User: The target is UPF0145 protein BRADO6695 from Bradyrhizobium sp.

Target sequence: MEPSMIVVTTENVTGYRTVRMLGQCFGVVVRSRGIGGNFIASLRSIVGGEIHEYTQMLEEARRHALDRLVHNATSMGANAIVMMRFDSAEIGQTMSEIVAYGTAAVIEPAR

Starting antibody Fv, numbered sequentially along each chain: VH: QITLKESGPTLVKPTQTLTLTCTFSGFDSLAAEFEISWIRQPPGKALEWLALIRDYFKKRNNPSLKSRLTVTKDTSKNQVVLTMTNMDPVDTATYYCARPFLFYAFDYWGQGTLVTVSS VL: DIQMTQSPSSLSTSVGDRVTITCRASQGIDMELAWYQQKPGKAPKLLIYEASTLQSGVASRFSGSGSGTDFTFTISSLQPEDVATYFCQQSDSFPLTFGQGTKLEIK

Predicted structure:
Amino acid sequence: MEPSMIVVTTENVTGYRTVRMLGQCFGVVVRSRGIGGNFIASLRSIVGGEIHEYTQMLEEARRHALDRLVHNATSMGANAIVMMRFDSAEIGQTMSEIVAYGTAAVIEPAR
Amino acid sequence: QITLKESGPTLVKPTQTLTLTCTFSGFDSLAAEFEISWIRQPPGKALEWLALIRDYFKKRNNPSLKSRLTVTKDTSKNQVVLTMTNMDPVDTATYYCARPFLFYAFDYWGQGTLVTVSS
Amino acid sequence: DIQMTQSPSSLSTSVGDRVTITCRASQGIDMELAWYQQKPGKAPKLLIYEASTLQSGVASRFSGSGSGTDFTFTISSLQPEDVATYFCQQSDSFPLTFGQGTKLEIK
Repeated sequence: MEPSMIVVTTENVTGYRTVRMLGQCFGVVVRSRGIGGNFIASLRSIVGGEIHEYTQMLEEARRHALDRLVHNATSMGANAIVMMRFDSAEIGQTMSEIVAYGTAAVIEPAR
Repeated sequence: QITLKESGPTLVKPTQTLTLTCTFSGFDSLAAEFEISWIRQPPGKALEWLALIRDYFKKRNNPSLKSRLTVTKDTSKNQVVLTMTNMDPVDTATYYCARPFLFYAFDYWGQGTLVTVSS
Repeated sequence: DIQMTQSPSSLSTSVGDRVTITCRASQGIDMELAWYQQKPGKAPKLLIYEASTLQSGVASRFSGSGSGTDFTFTISSLQPEDVATYFCQQSDSFPLTFGQGTKLEIK
């Protein structure tokens, strides 16, 4: 069973020192905005400008991108990812891209 | 060394509320995500996913059970608690808490606790 | 909800034989499928995730393939310790759902 990966948005982890920087790492997910539903159903939840079905799809896409990032970093021998960020883009009118990225590293508890 | 252990009553009468506790250890607070799911298995039947609690993403309940389920986390006690209202004999099952690994595949499971619902 | 249908429901075969179990999803789930082994009185054990990725510490005789709606789990050479029930599970969408299981026995 694979151990948990430490993931932070800062360049360091308090209480740890960085033994090695292993390099940049990515997790990418592309989702169709209409897969599993239709555009009209996605619009039914408009209250104050939010489309709840679309928000929910994007939240799960971010989680999936993070899982891909962690999986890829683990294969590099990392136990941590620092400076983690998300980026997103629309691909045409029907798809969304979510990217999770950061620097894969090996860290150990500070003395 | 993630460990999970279910505790709670083994016998519940119909209409009563079931409260199960999952005591966990070995989770790193800085891990990519803290997650625990409740999953049950009626005797001789398929596993049924019940609920999921997560730190960084919204918790989820199985919509087939609607408002019967409440899941909460008490970090100070290292516990996740499932509450399930209006128990019925069809809810008789072994109840597991489990940790989803990447891609919602469950790599750590508690030993399970059999809950029997009968008069 | 996505229904997962396994075939066969039970299987009896000999040590050394190749075992094939299939799982069909009621709609496309890309590669979002896991396979589990469960022995009586025990919790399930994860064998394969993302349709074909072998979990760490799992014997290489286990494999998985497929995408979309049709998935296959294979034991290349059945061993006595492989007697168990095997389940598929999809993770494409909530609620997460499991197949009904395939009980594997040795003749």

Reply: Every structure and every effect on binding here is a computed prediction, not a measurement.

User: Would the antibody bind better or worse after heavy-chain D28L/A32L/K58S?

Reply: Far worse, by prediction. In the starting design, Asp28 grazes target Ile6, Ala32 makes a backbone hydrogen bond with target Met5, and Lys58 rests against target Glu59. The mutant has no reliable pose, so its contacts cannot show which mutation is responsible.

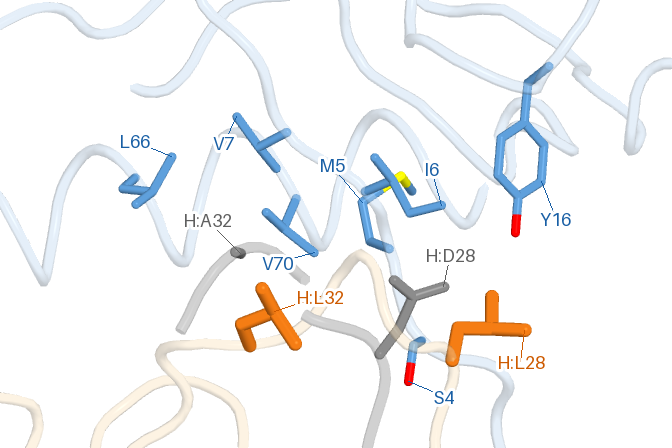
Heavy-chain D28L and A32L near target Met5, Ile6 and Val7, with old side chains gray, new ones orange and target residues blue. In every panel, a dashed line is a polar contact in that particular model; the text counts only contacts that most of the models share.

User: With heavy-chain A32L/K58S/P100T, would it hold the target more firmly?

Reply: No, the predicted hold is about as firm as before. Leu32 keeps the backbone bond to target Met5 and adds packing there, Ser58 gives up target Glu59, and Thr100 just reaches target Arg63. Heavy-chain Arg54 loses its salt bridge to target Glu60, so gains and losses may cancel.

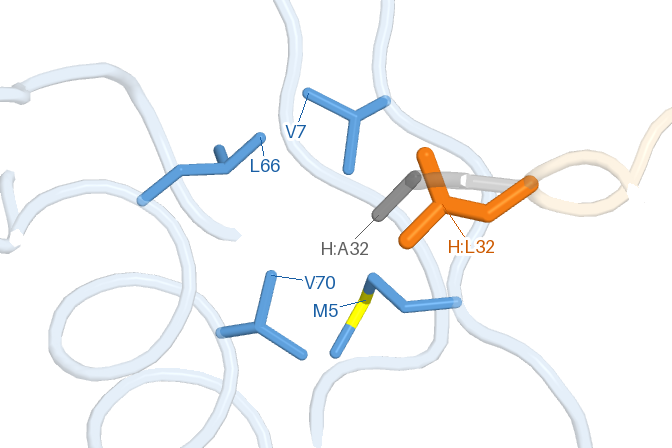
Heavy-chain A32L with target Met5, Val7, Leu66 and Val70.

User: Rate heavy-chain K58S alone as a change to binding.

Reply: Neutral, the prediction suggests. The short serine loses lysine's contact with target Glu59, and the pose shifts. Heavy-chain Asp28 gains a hydrogen bond to target Ser4 while heavy-chain Ala32 lets go of target Met5 and Val7. The lysine seems dispensable here.

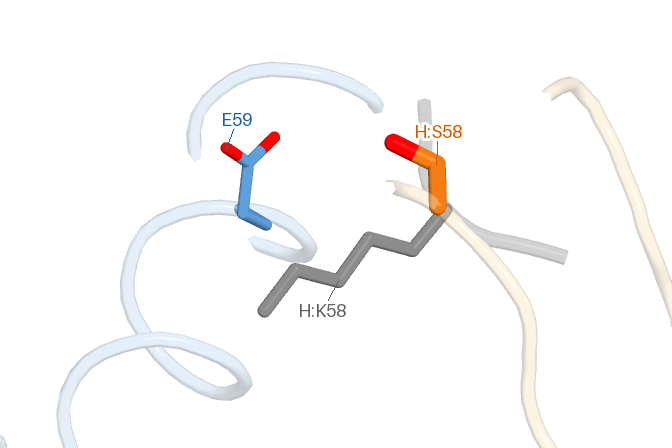
Heavy-chain K58S with target Glu59.

User: True or false: with heavy-chain E35Q/R99H/L102N, it no longer binds as well as the running best.

Reply: True, it is predicted to bind far less well, with no dependable pose. Gln35 removes the charge that pairs Glu35 with target Arg63. Polar Asn102 replaces a leucine lying against target Asp67, Val70 and His71, while Arg99 only brushes target Glu2 and Ser4. Losing the salt bridge or the packing could be costly, but neither is tested alone.

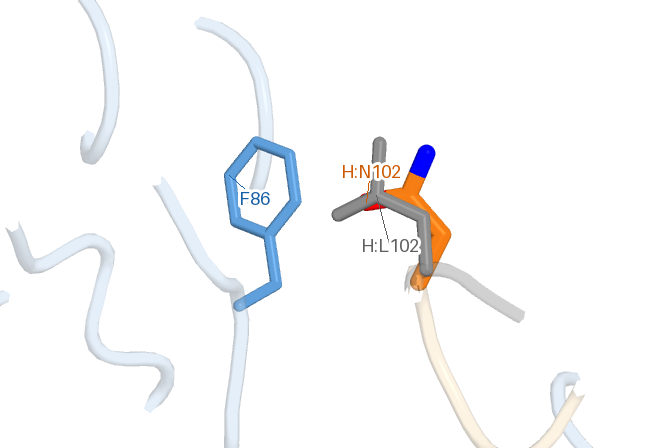
Heavy-chain L102N with target Phe86, the earlier binder overlaid on the mutant's pose.

User: Does it bind better or worse after heavy-chain A32Y?

Reply: Neither, it is expected to be similar. Tyrosine keeps alanine's contacts with target Met5 and Val7, reaches Leu66 and Val70 on the target's helix, and hydrogen-bonds to its Asp67. However, the pose shifts, separating heavy-chain Leu30 from target Ile6 and heavy-chain Arg54 from target Glu60, which may offset the gains.

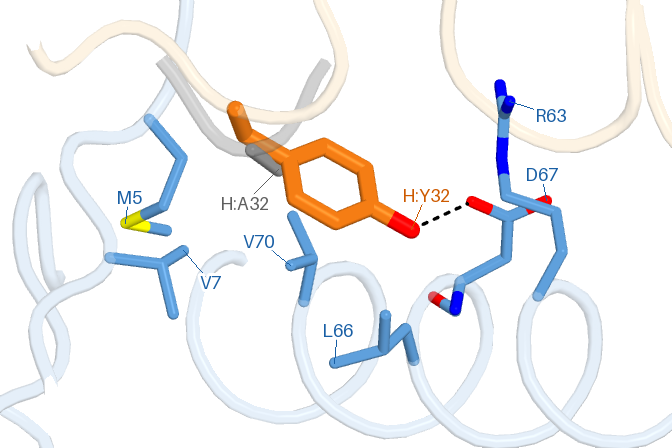
Heavy-chain A32Y with target Met5, Val7, Leu66, Asp67 and Val70.

User: Would heavy-chain D28L/E33Q/F101G give a firmer hold?

Reply: Yes, a firmer one is predicted, and this mutant replaces the start as the running best. Leu28 packs against target Ile6, a hydrophobic partner that aspartate hardly reaches. Gln33 gives up glutamate's contact with target Arg63. Gly101 trades phenylalanine's packing against target Glu2 for a backbone hydrogen bond to that arginine, perhaps because glycine frees the loop to adjust. No single mutation can take the credit.

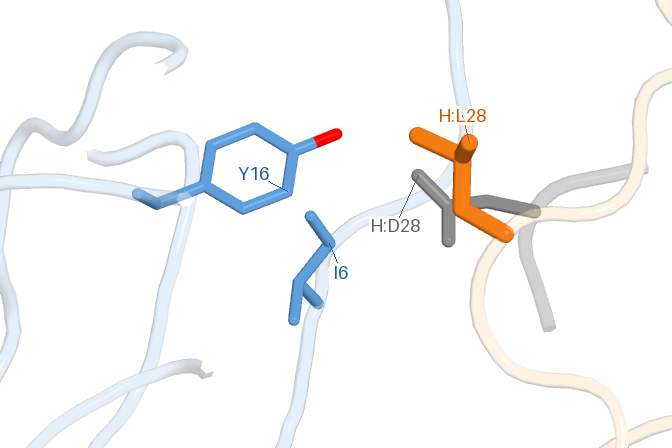
Heavy-chain D28L with target Ile6 and Tyr16.

User: How do you rate heavy-chain A32L/K58S together with light-chain M31D?

Reply: Harmful, according to the prediction. In the running best, heavy-chain Lys58 forms a salt bridge with target Glu60, whereas serine hydrogen-bonds to target Glu59. The other two positions make no lasting contact before or after. The pose shifts, and heavy-chain Leu28 leaves target Ile6 for Pro3, so the cost may be partly indirect.

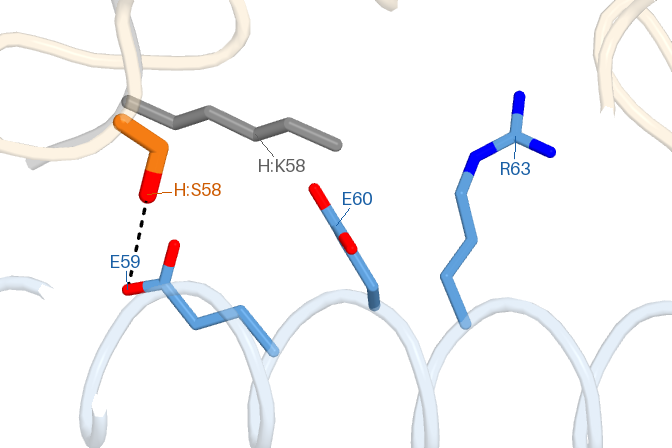
Heavy-chain K58S with target Glu59, Glu60 and Arg63.

User: True or false: heavy-chain Q33L/K58S/P100T binds less well than the running best.

Reply: True, its computed binding is weaker. Leu33 skims target Val7 just as glutamine does. Ser58 loses the salt bridge to target Glu60, and Thr100 loses the backbone hydrogen bond that Pro100 makes to target Arg63. Light-chain Tyr49 also leaves target His71. New contacts near the target's N-terminus apparently fail to compensate.

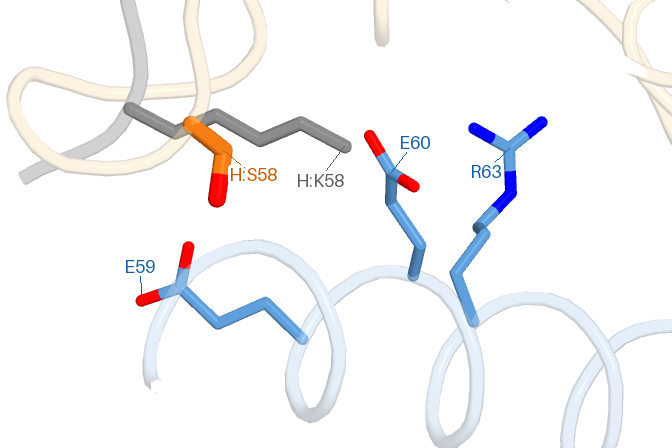
Heavy-chain K58S beside target Glu59, Glu60 and Arg63.

User: Would this running best bind better or worse after heavy-chain K58S alone?

Reply: Neither, the prediction is about level, and the mutation is not kept. Lysine pairs with target Glu60 but also sits near the positive target Arg63. Serine removes both the attraction and the repulsion and, in a shifted pose, hydrogen-bonds to target Glu59. K58S by itself therefore does not explain the previous two losses.

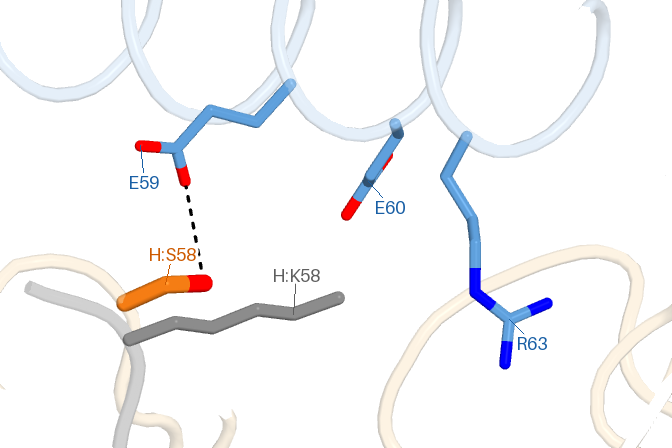
The heavy-chain K58S site with target Glu59, Glu60 and Arg63.

User: With heavy-chain L28S/F103P and light-chain E32D, would it grip more firmly?

Reply: No, far less firmly in the prediction, which finds no trustworthy pose. Heavy-chain Phe103 lies across target His64, Asp67 and Arg68, with a backbone hydrogen bond to Asp67. Proline has neither the aromatic ring nor a backbone NH. Heavy-chain Ser28 removes the leucine that meets target Ile6, and light-chain Asp32 shortens a hydrogen-bond partner of target His64. Any of these could contribute.

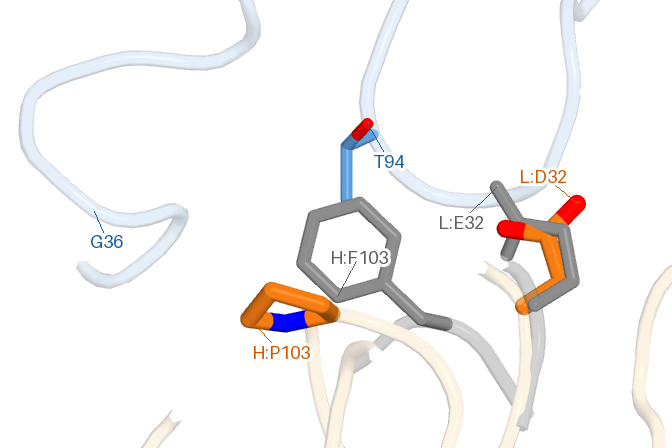
Heavy-chain F103P and light-chain E32D with target Gly36 and Thr94, the earlier binder overlaid on the mutant's pose.

User: Rate heavy-chain Q33R for its effect on binding.

Reply: Most likely neutral, as modelled, so glutamine stays. Where glutamine only grazes target Val7, arginine forms a salt bridge with target Asp67 as the pose shifts. It also presses against target Arg63, and that like charge may cancel the benefit.

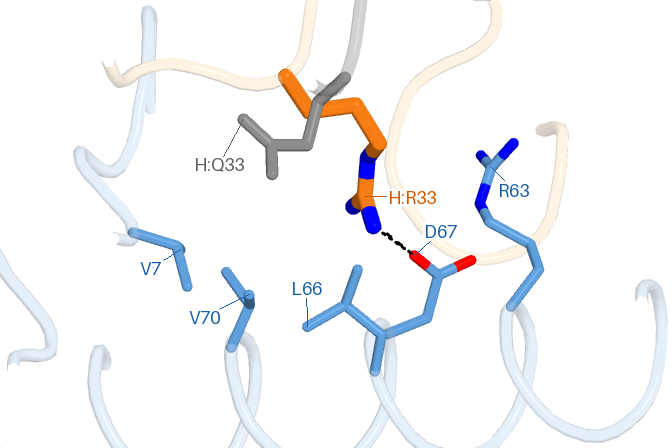
Heavy-chain Q33R with target Val7, Arg63 and Asp67.

User: True or false: heavy-chain Q33L/E35D/R60Y falls short of the running best.

Reply: True, it is predicted to bind less well. Leu33 makes no steady contact, and the shorter Asp35 still pairs with target Arg63. Tyr60 keeps arginine's packing against target Gln56 but turns the salt bridge with target Glu60 into a hydrogen bond. This acidic patch may prefer a positive partner, although light-chain Tyr49 also loses target His71.

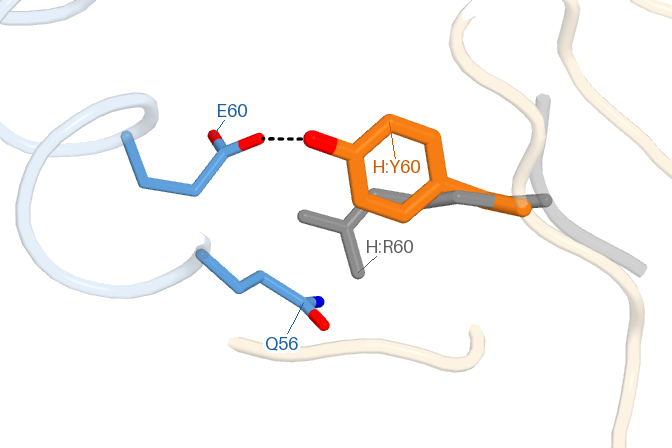
Heavy-chain R60Y with target Gln56 and Glu60.

User: Would it bind better or worse after heavy-chain A32L/K58S/K59N?

Reply: Better, by prediction, and this becomes the running best. Ser58 replaces lysine's mixed charge contacts with side-chain and backbone hydrogen bonds to target Glu59, and heavy-chain Phe57 gains packing against target Arg62. Heavy-chain positions 32 and 59 have no steady contact before or after. Since K58S alone is neutral, one or both seem to matter, but the contacts do not show how.

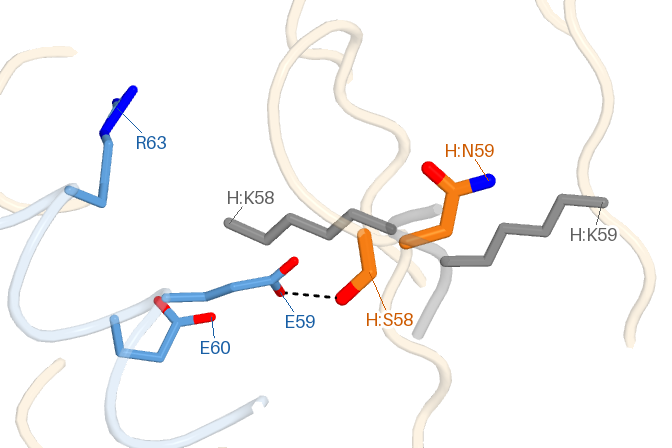
Heavy-chain K58S and K59N with target Glu59, Glu60 and Arg63.

User: Would heavy-chain S58P/F103Y/A105G hold on more firmly?

Reply: No, the expected hold is far weaker, and no reliable pose emerges. Pro58 removes the serine that bonds to target Glu59. Tyr103 adds a hydroxyl to a ring already fitted against the target's helix, and Gly105 may loosen the loop at a position with no steady contact. Their effects cannot be separated.

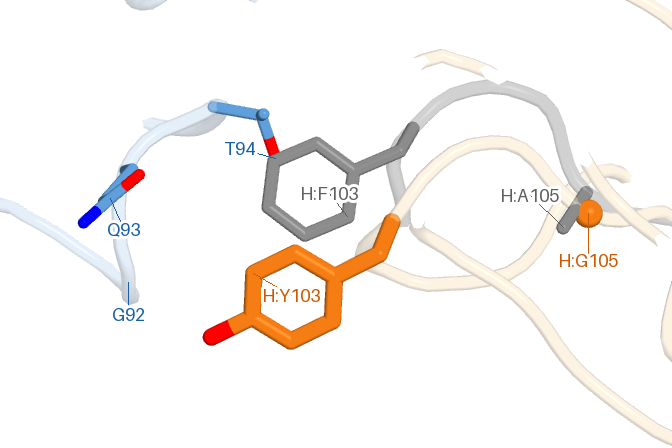
Heavy-chain F103Y and A105G with target Gly92, Gln93 and Thr94, the earlier binder overlaid on the mutant's pose.

User: How does heavy-chain L28W/G101K/L102Y rate?

Reply: Harmful to predicted binding. Trp28 meets target Ser4 in place of Ile6. Lys101 forms a salt bridge with target Glu2, where glycine only brushes target Arg63. Tyr102 keeps leucine's packing and adds a hydrogen bond to target Thr74. These contacts look favorable and do not explain the loss, though three larger side chains might strain the loops.

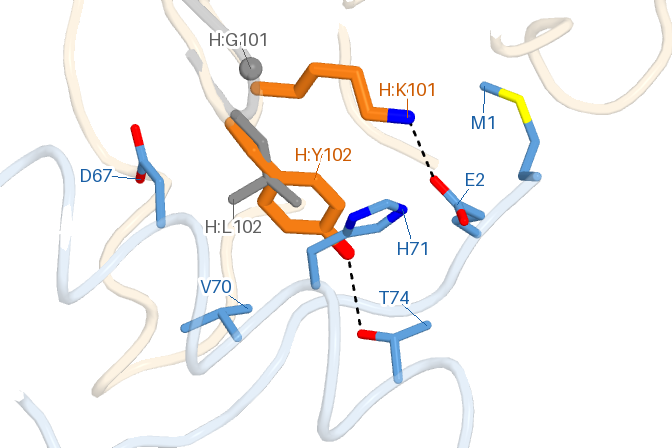
Heavy-chain L102Y and G101K with target Glu2, Asp67, Val70, His71 and Thr74.

User: True or false: with heavy-chain P100T, it no longer binds as well as the running best.

Reply: False, it is predicted to bind better and becomes the running best. Proline has no steady contact here, and threonine only grazes target Arg63, so the benefit is probably indirect. In the same heavy-chain loop, Gly101 gains a backbone hydrogen bond to target Arg63, Leu102 reaches target Met1, and Tyr104 bonds to target Glu60. Removing proline may let the loop settle, though P100T brings no net gain in the earlier combinations.

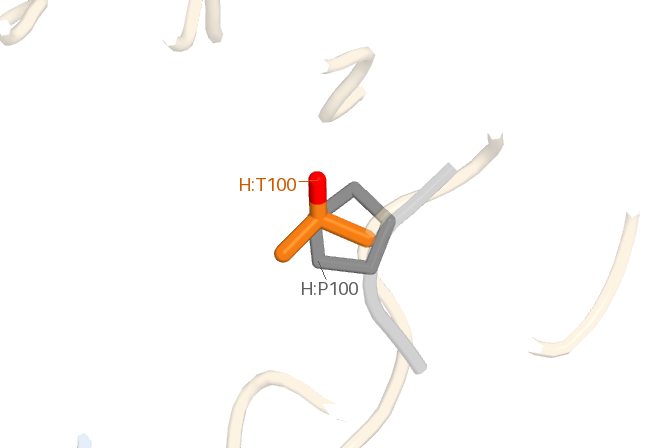
Heavy-chain P100T, with no target residue near enough to be drawn.

User: Does it bind better or worse with heavy-chain L30N/D55V and light-chain Q55H?

Reply: Worse, the prediction indicates. Light-chain Gln55 rests against target Met1 and hydrogen-bonds to its backbone, and histidine does neither. Heavy-chain Asn30 loses leucine's faint contacts with target Met5, Ile6, Val7 and Val13, a hydrophobic patch that probably suits an amide poorly. Heavy-chain position 55 has no steady contact either way. Either lost interaction could contribute.

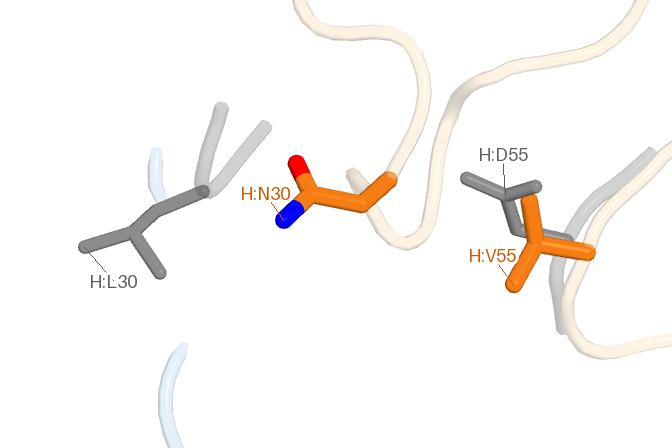
Heavy-chain L30N and D55V, the earlier binder overlaid on the mutant's pose, with no target residue near enough to be drawn.

User: Which design is best overall?

Reply: The one carrying heavy-chain D28L/A32L/E33Q/K58S/K59N/P100T/F101G. It is predicted to bind far better than the start, with a confidently modelled interface.

Its sequence: VH: QITLKESGPTLVKPTQTLTLTCTFSGFLSLALQFEISWIRQPPGKALEWLALIRDYFSNRNNPSLKSRLTVTKDTSKNQVVLTMTNMDPVDTATYYCARTGLFYAFDYWGQGTLVTVSS VL: DIQMTQSPSSLSTSVGDRVTITCRASQGIDMELAWYQQKPGKAPKLLIYEASTLQSGVASRFSGSGSGTDFTFTISSLQPEDVATYFCQQSDSFPLTFGQGTKLEIK

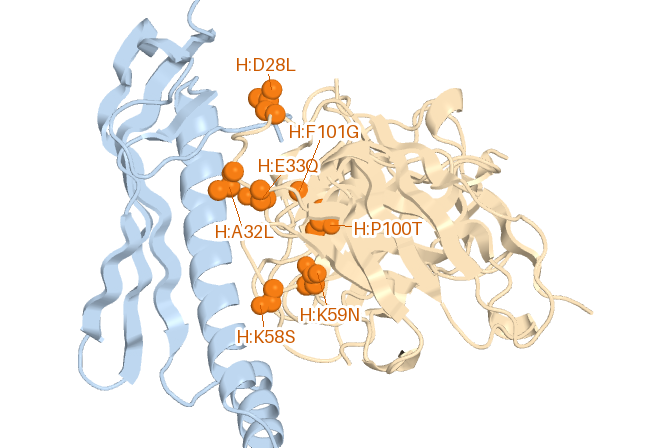
The whole final complex, with the target pale blue, the binder pale orange and side chains that differ from the start as orange spheres.

User: What does this target want from a binder?

Reply: The predictions favor hydrophobic packing on the target's helix from His64 to His71, supplied by heavy-chain Leu102 and Phe103, with light-chain Glu32 hydrogen-bonding to target His64. The neighboring charges call for complementary partners: acidic heavy-chain Glu35 for target Arg63, and basic heavy-chain Arg54 and Arg60, plus the small polar Ser58, for target Glu59 and Glu60. Heavy-chain Thr100 and Gly101 appear to let the loop backbone reach target Arg63. At the target's N-terminal loop, the favored design places heavy-chain Leu28 on Ser4, heavy-chain Leu32 on Met5 and Val7, and light-chain Gln55 on Met1.

The predictions disfavor combinations that remove the charge at heavy-chain 35 or 60, replace heavy-chain Leu102 or Phe103, put proline at heavy-chain 58, or strip contacts from the target's N-terminal loop. They also favor judging mutations in context: extra contacts do not guarantee a gain, and heavy-chain D28L/A32L/K58S, far worse on the starting design, is present in full in the best one.